# Reshaping a nanobody against a prolyl-tRNA synthetase associated protein

The target is a prolyl-tRNA synthetase associated domain-containing protein from Alphaproteobacteria.

Target sequence: MSEEALRAAFADHGLAWNVLEHPAVFTVEESAAIHDALPGAHTKNLFLKDAGGAFWLVTVDHARRVDLKALAVAIGARKLSFGKAGDMERLLGVTPGSVTPLAAINDREGRVRVVLDAGLAEAARVNVHPLRNTATVGLPGRALLGLLADWGHEPLVATIPERAFAPPGAGAEQDAKFVPDTGGKSD

Starting nanobody: DVQLVESGGGLVQAGGSLGLSCAASGTTSDAIRMGWYRQAPGKQREMVATSEYDGTTNYADSAKGRFTISRDNAKNTVYLQMNSLKPEDTAVYYCNYVGYDEDAEVGQYWGQGTQVTVSS

Folding the sequences together gives this model.
């Protein structure tokens, strides 16, 4: 399915297509300027596979620290691991870094189970990628549920457990994320 | 955790060529993006080239036309073929990896760097 089909679905639901174009962003740190520029909730999207062979697409607030074991219990999944890029491309038509709940438009057979965090479902505006990582579009969380339902997905709305805080150890550098120097940022 | 091993640096005459490689290990998912950055003495680290999972590439103006990034997704390995090297290309070259870690966080990881020296 193309971005054009997605725009048509927005129009059918009375949703404005207010897309922000931006350079490709992949990390939360790289997204900071976009988060500052757009109101509403920003998202993190996980494509997962469980030990029973089920595929899951889980959308949470971008700042949510997710514990995959606790998530599996909360959503009724078996042991979770990251889904492979080959399955992601085949089922959702996107690649790593471009995952979005809107990719469910490409899952015509309902092979992927969709989960939306309850806070996002109630949000006045949720920011998601329109099938590419160079743009962001916002819509009400309830409208997102409506789109998913029209595409044959009954999304599970759940409170996604947050990973318990663990104090930083002496090896904080080992866990630190690095950012490129200024002037080298180009995507 | 993700570990990056660069190789292929060294000393080369101006006009020559070098190939760099970087293998990622300890990953839990496919790399979202891999790339090469460089830092010359007294300068800020700058992007040289990046490769996204889908094959999309980006180059700094200084590298375009002379350098080629390529990627083997099955091996989690990124390569940089550097041709027509100039003394201005002298720098430490760093491998960059973007992907999910074992804690379901997306982050950036850096190699230790490999020195490239281009003599006139």
């Amino acid at each position: 399915m193309s971005e054009e089909a997605l725009r048509a679905a927005f129009a059918d639901h009375g949703l404005a297509w207010n897309v922000l174009e931006h350079p490709a962003v992949f990390t939360v740190e790289e997204s900071a300027a976009i988060h500052d520029a757009l109101p509403g909730a920003h998202t993190k999207n996980l494509f997962l596979k469980d030990a029973g062979g089920a595929f899951w697409l889980v959308t949470v607030d971008h700042a949510r620290r997710v514990d995959l074991k606790a998530l599996a219990v909360a959503i009724g999944a078996r042991k979770l691991s990251f889904g492979k890029a080959g399955d992601m491309e085949r089922l959702l038509g996107v690649t790593p870094g471009s995952v979005t709940p809107l990719a469910a438009i490409n899952d015509r057979e309902g092979r992927v189970r969709v989960v939306l965090d309850a806070g996002l479902a109630e949000a006045a505006r949720v920011n998601v990628h329109p099938l590419r990582n160079t743009a962001t579009v916002g819509l009400p969380g309830r409208a997102l549920l409506g789109l998913l339902a029209d595409w044959g997905h009954e999304p599970l709305v759940a409170t996604i457990p947050e990973r318990a805080f663990a104090p930083p150890g002496a090896g904080a550098e080992q866990d630190a994320k690095f950012v490129p120097d200024t002037g080298g940022k180009s995507d | 955790d993700v570990q990056l091993v660069e190789s292929g640096g060294g000393l080369v005459q101006a006009g020559g060529s070098l190939g760099l490689s970087c293998a990622a290990s300890g990953t839990t998912s496919d790399a979202i993006r891999m790339g090469w950055y460089r830092q010359a003495p007294g300068k800020q680290r700058e992007m040289v080239a990046t490769s996204e999972y889908d094959g999309t590439t980006n180059y700094a103006d200084s590298a375009k036309g002379r350098f080629t990034i390529s990627r083997d997704n099955a091996k989690n390995t990124v390569y940089l073929q550097m041709n027509s090297l100039k003394p201005e290309d002298t720098a430490v070259y760093y491998c960059n990896y973007v992907g999910y870690d074992e804690d379901a966080e997306v982050g950036q990881y850096w190699g230790q760097g490999t020195q490239v020296t281009v003599s006139s």

The site spans loops, strands and helices of the target, mixing nonpolar residues such as F26, L46, F82 and P96 with charged ones such as E30, K44 and R163. Numbering is sequential along each chain, without an antibody scheme.

All structures and binding effects here are computed, and none is measured. Each mutant is made from and compared with the template, meaning the best binder so far.

## 1. S29Y/D103E

Binder S29 lies against target F82, and binder D103 forms a salt bridge with target R163. What's the likely effect of S29Y/D103E?

Likely a large loss in binding, so the starting design remains the template. No reliable pose emerges. Both side chains grow and could disturb the fit, but their effects cannot be separated.

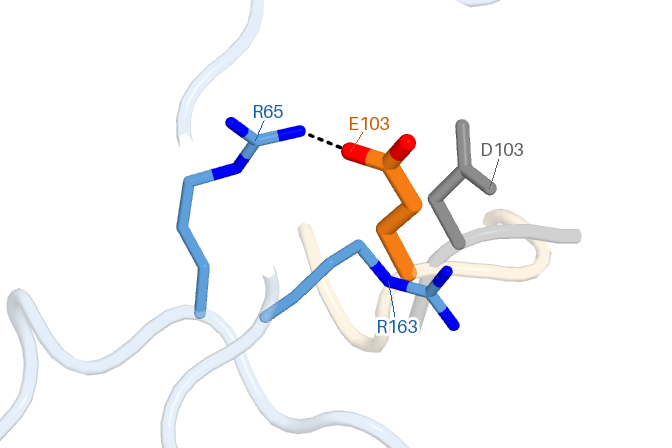
D103E near target R65 and R163, with the old side chain gray, the new one orange and target residues blue. Throughout, dashed lines are the polar contacts of just the one model drawn; only those that persist from model to model count as bonds in the text.

## 2. E52R/D101A

E52 in the binder's CDR2 touches target F26, while D101 in CDR3 only grazes target F82. Is binding increased, decreased or unchanged by E52R/D101A?

Essentially unchanged in the prediction, and the template stays. The pose moves, but R52 and A101 keep the same partners. Neither original acid forms a salt bridge with the target, which may explain the tolerance.

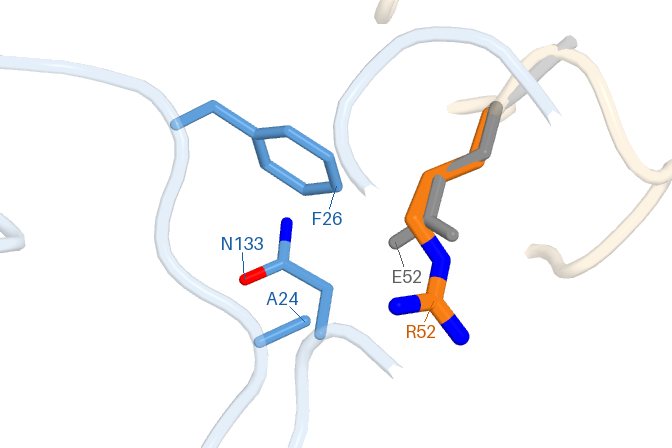
E52R with target A24, F26 and N133.

## 3. Y53P

Y53 in CDR2 rests on target A85, T95 and P96. Would you expect Y53P to loosen the binder's hold?

No, the predicted hold is about the same, and Y53 is retained. Proline still meets target T95 and P96. As the pose shifts, binder Y100 loses its hydrogen bond to the target's N45 backbone while binder V98 reaches target F26, perhaps an even trade.

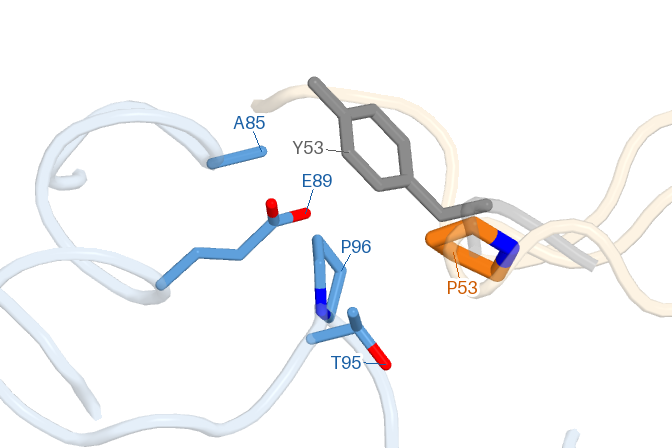
Y53P with target A85, E89, T95 and P96.

## 4. I32W/Y100F

I32 in CDR1 sits against target F26, P96 and G97. Y100 in CDR3 contacts target L46 and F82 and hydrogen-bonds to the N45 backbone. What is I32W/Y100F likely to do?

It likely brings a large gain in binding, and this mutant becomes the template. W32 keeps the same partners, while F100 gives up the hydrogen bond and adds target K44. In the adjusted pose, binder D30 meets target P96 and binder V98 meets target F26. Better nonpolar packing is plausible, though neither substitution can be credited alone.

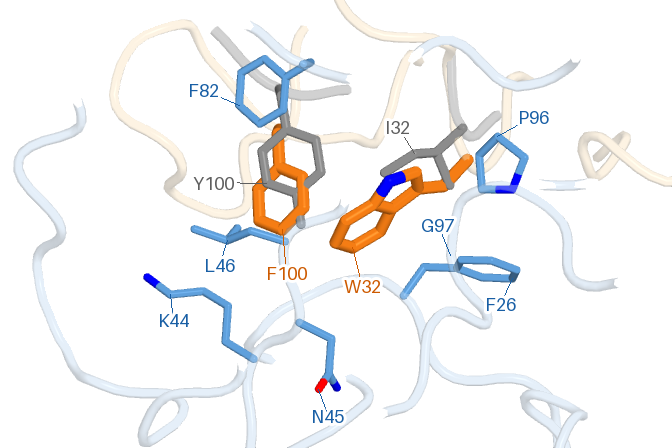
I32W/Y100F with target F26, K44, N45, L46, F82, P96 and G97.

## 5. A104G

Binder A104 touches target L46 and F82, and its backbone hydrogen-bonds to target K44. How would you classify binding after A104G: increased, decreased or unchanged?

Sharply decreased, by prediction, so alanine stays. The mutant has no dependable pose. Glycine removes the methyl group and frees the backbone, which may cost both packing and the loop shape that supports the hydrogen bond.

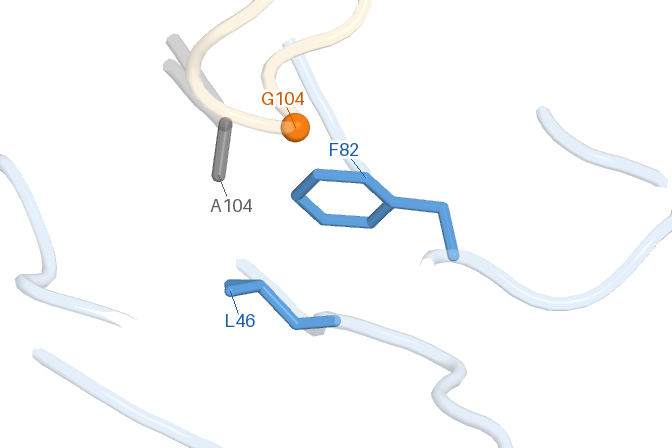
A104G with target L46 and F82.

## 6. W32F

Binder W32 covers target F26, P96 and G97. Would you expect W32F to weaken the hold?

No, it is predicted to tighten it, and F32 enters the template. The partners are the same, but the pose shifts, and target R163 loses a hydrogen bond from binder D103's backbone and a salt bridge with binder E105. The contacts do not explain the gain; the smaller ring may simply fit better.

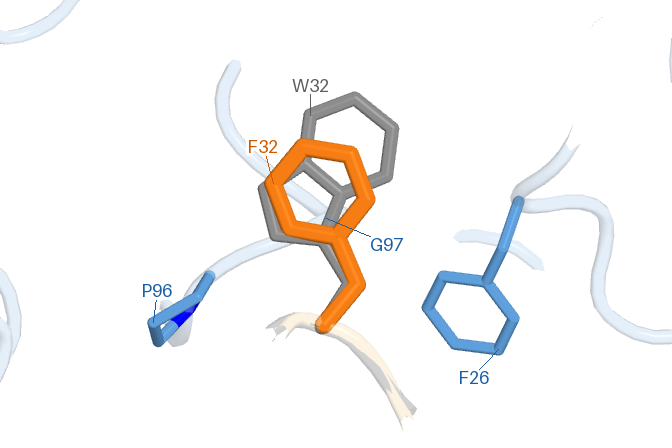
W32F with target F26, P96 and G97.

## 7. D30Q/F100V

Binder D30 touches target A85 and P96 and hydrogen-bonds to the A85 backbone. Binder F100 lies across target K44, L46 and F82. What's the likely effect of D30Q/F100V?

Likely a large loss in binding, and the template is kept. Q30 merely touches target A85, and V100 reaches only target F82. Binder A104 also loses its bond to target K44. New contacts in the shifted pose, including a hydrogen bond from binder Y53 to target E89, apparently cannot compensate.

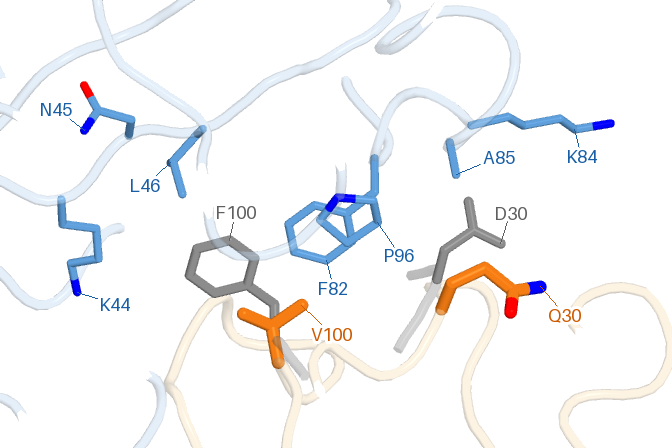
D30Q/F100V with target K44, N45, L46, F82, K84, A85 and P96.

## 8. F32I/F100V

Binder F32 meets target F26, P96 and G97, and binder F100 meets target K44, L46 and F82. Does F32I/F100V increase binding, decrease it or leave it unchanged?

Predicted binding is greatly decreased, so both phenylalanines stay. I32 loses target G97, and V100 leaves its patch, only brushing G97. The binder repositions, gaining bonds to target E89 and K44 but losing those to target A85 and E30. Both V100 mutants fare badly, suggesting that valine is too short here, although it is never tested alone.

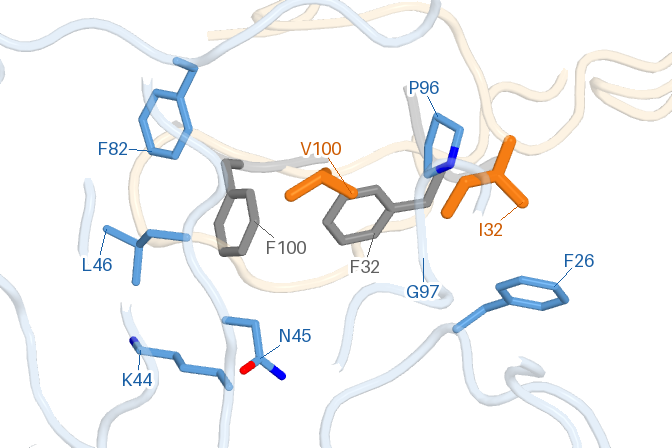
F32I/F100V with target F26, K44, N45, L46, F82, P96 and G97.

## 9. S29D

S29 in CDR1 rests against target F82. Would you expect S29D to loosen the hold?

Yes, the modelled hold is much looser, and serine is kept. D29 still touches target F82 in a shifted pose, so contacts alone give no explanation. Placing a negative charge against a nonpolar ring may be costly.

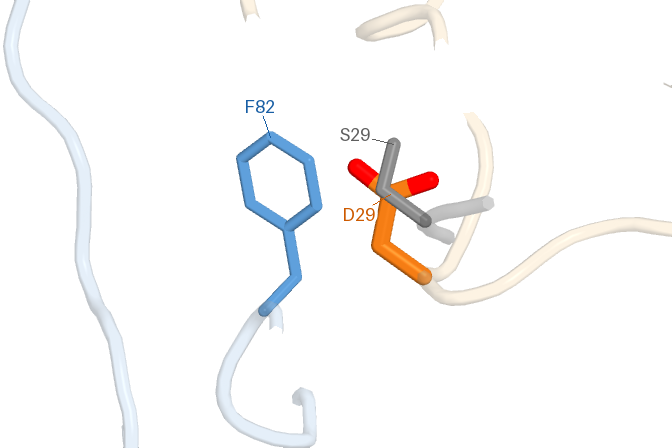
S29D with target F82.

## 10. A31P/F100W

Binder A31 grazes target P96, and binder F100 contacts target K44, L46 and F82. What is A31P/F100W likely to do?

It likely brings a gain in binding, and this mutant becomes the template. Both positions keep their partners. Target R163 regains its bonds with binder D103's backbone and binder E105, while losing its salt bridge with D103. Tryptophan may cover the patch more fully and proline may stiffen CDR1, but their shares are unknown.

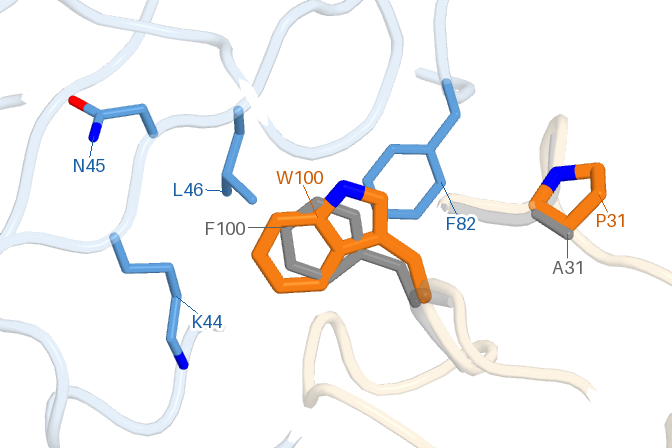
A31P/F100W with target K44, N45, L46 and F82.

## 11. Y53M

Binder Y53 spans target A85, T95 and P96. Is binding increased, decreased or unchanged by Y53M?

Decreased, in the prediction, so tyrosine stays. M53 reaches only target P96, and the pose shift separates binder Y109 from target K185. Since proline keeps target T95 and is tolerated in an earlier template, a ring that meets both T95 and P96 may suit this spot better than a flexible chain.

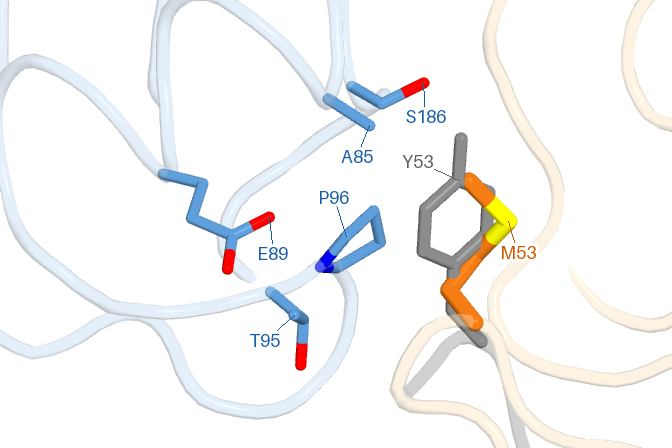
Y53M with target A85, E89, T95, P96 and S186.

## 12. R33T/E105S

Binder R33 touches target F26 and pairs with target E30, while binder E105 forms salt bridges with target K44 and R163. Would you expect R33T/E105S to weaken the hold?

Yes, it is predicted to weaken greatly, and the template stands. No trustworthy pose is found. Short neutral side chains cannot form these salt bridges, a likely cause, though either substitution could dominate.

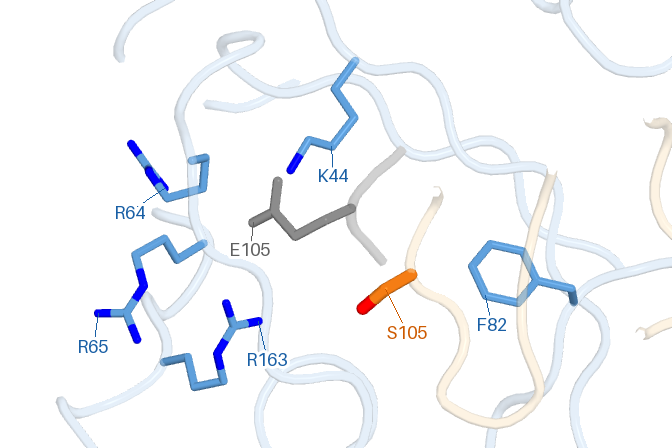
E105S, overlaid on the template's pose, with target K44, R64, R65, F82 and R163.

## 13. F32G/W100F

Binder F32 occupies the target's F26, P96 and G97 patch, and binder W100 its K44, L46 and F82 patch. What's the likely effect of F32G/W100F?

Likely a large loss in binding, with no clear pose, so neither substitution is kept. F100 serves well in earlier templates, which casts suspicion on removing the side chain at binder position 32, without proving it.

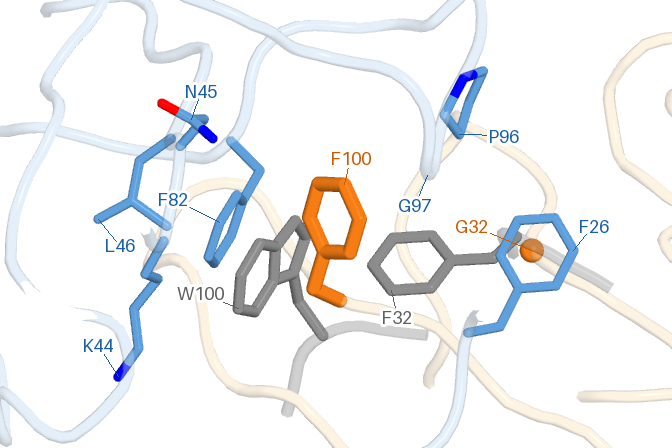
F32G/W100F, overlaid on the template's pose, with target F26, K44, N45, L46, F82, P96 and G97.

## 14. D30I/D54W

Binder D30 touches target A85 and hydrogen-bonds to its backbone, and binder D54 contacts target T95. How would you classify binding after D30I/D54W?

Strongly decreased, by prediction, and both aspartates stay. The pose is uncertain. Isoleucine's side chain cannot hydrogen-bond, and tryptophan may be too bulky beside target T95; either could be responsible.

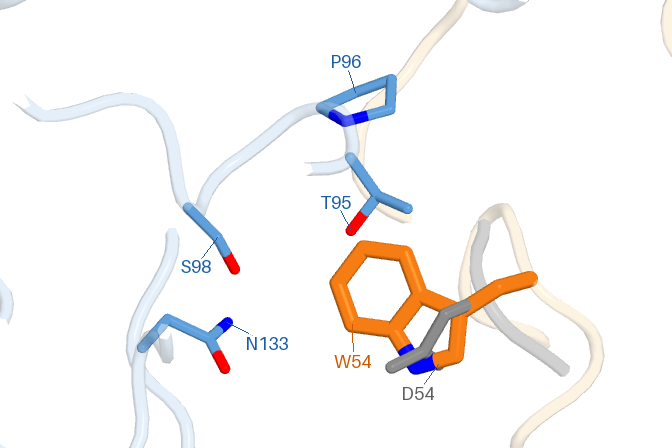
D54W with target T95, P96, S98 and N133.

## 15. R33N/Y109V

Binder R33 engages target F26 and E30, and Y109 in CDR3 lies against target K185. Would you expect R33N/Y109V to loosen the hold?

Yes, the predicted hold loosens markedly, and the template is unchanged. No convincing pose results. Asparagine lacks the charge to pair with target E30, and valine lacks tyrosine's reach, so both are suspects.

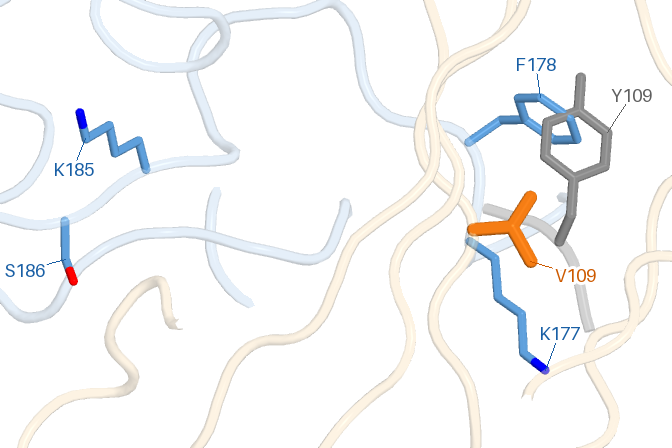
Y109V with target K177, F178, K185 and S186.

## 16. Y109N

Binder Y109 contacts target K185, near the target's C-terminus. What is Y109N alone likely to do?

It likely causes a large loss in binding, so tyrosine stays. This single substitution leaves no reliable pose. The ring may be needed against the lysine's long side chain or to support CDR3 itself, and either would also fit the valine result.

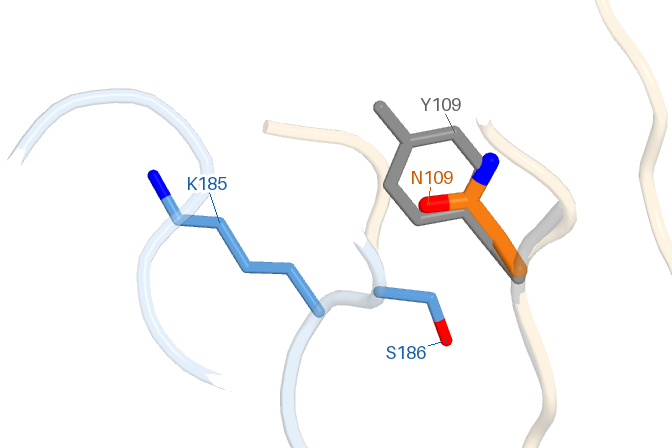
Y109N, overlaid on the template's pose, with target K185 and S186.

## 17. T28I/Y53L

Binder T28 touches target F82, and binder Y53 touches target A85, T95 and P96. Is binding increased, decreased or unchanged by T28I/Y53L?

Greatly decreased, in the prediction, and the template is kept. The pose cannot be assigned with confidence. Leucine, like methionine, lacks a ring, but the added bulk at binder position 28 could also be responsible.

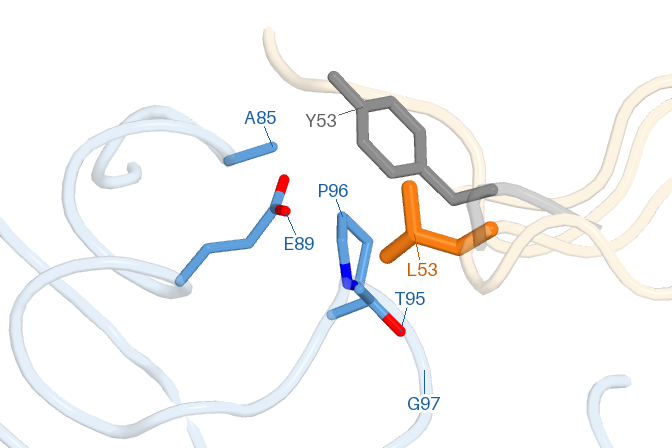
Y53L, overlaid on the template's pose, with target A85, E89, T95, P96 and G97.

## What the target wants

The best design is mutant 10, which differs from the start by A31P/I32F/Y100W. It has a confidently modelled interface and far better predicted binding.

Final nanobody: DVQLVESGGGLVQAGGSLGLSCAASGTTSDPFRMGWYRQAPGKQREMVATSEYDGTTNYADSAKGRFTISRDNAKNTVYLQMNSLKPEDTAVYYCNYVGWDEDAEVGQYWGQGTQVTVSS

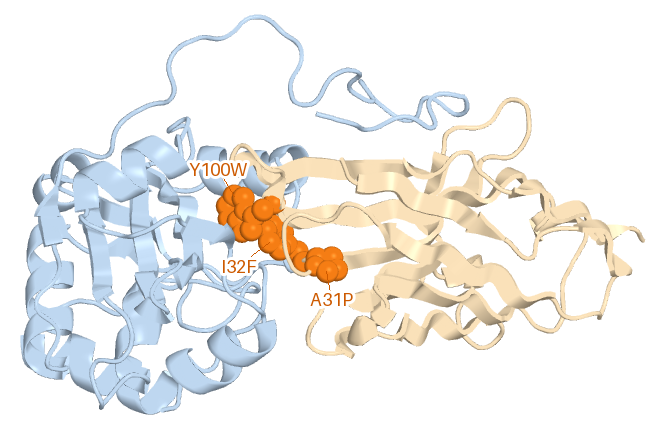
The final complex, with the target pale blue, the binder pale orange and the side chains that differ from the start as orange spheres.

The predictions favor an aromatic side chain on each of two target patches. Binder position 32 covers target F26, P96 and G97, where phenylalanine outperforms tryptophan. Binder position 100 covers target K44, L46 and F82, best as tryptophan, though that gain comes together with P31.

Around these, the predictions favor keeping a small neutral residue at binder position 29, alanine at 104, tyrosine at 109 and a ring at 53. They also favor, on evidence from double mutants only, retaining binder D30 for the target's A85 backbone, binder R33 for target E30, and binder E105 for target K44 and R163. Binder positions 52 and 101 appear more tolerant.

The predictions argue against aspartate at binder position 29, methionine at 53, glycine at 104 and asparagine at 109. Less directly, they also disfavor replacing either central aromatic with a small side chain or removing the charged partners.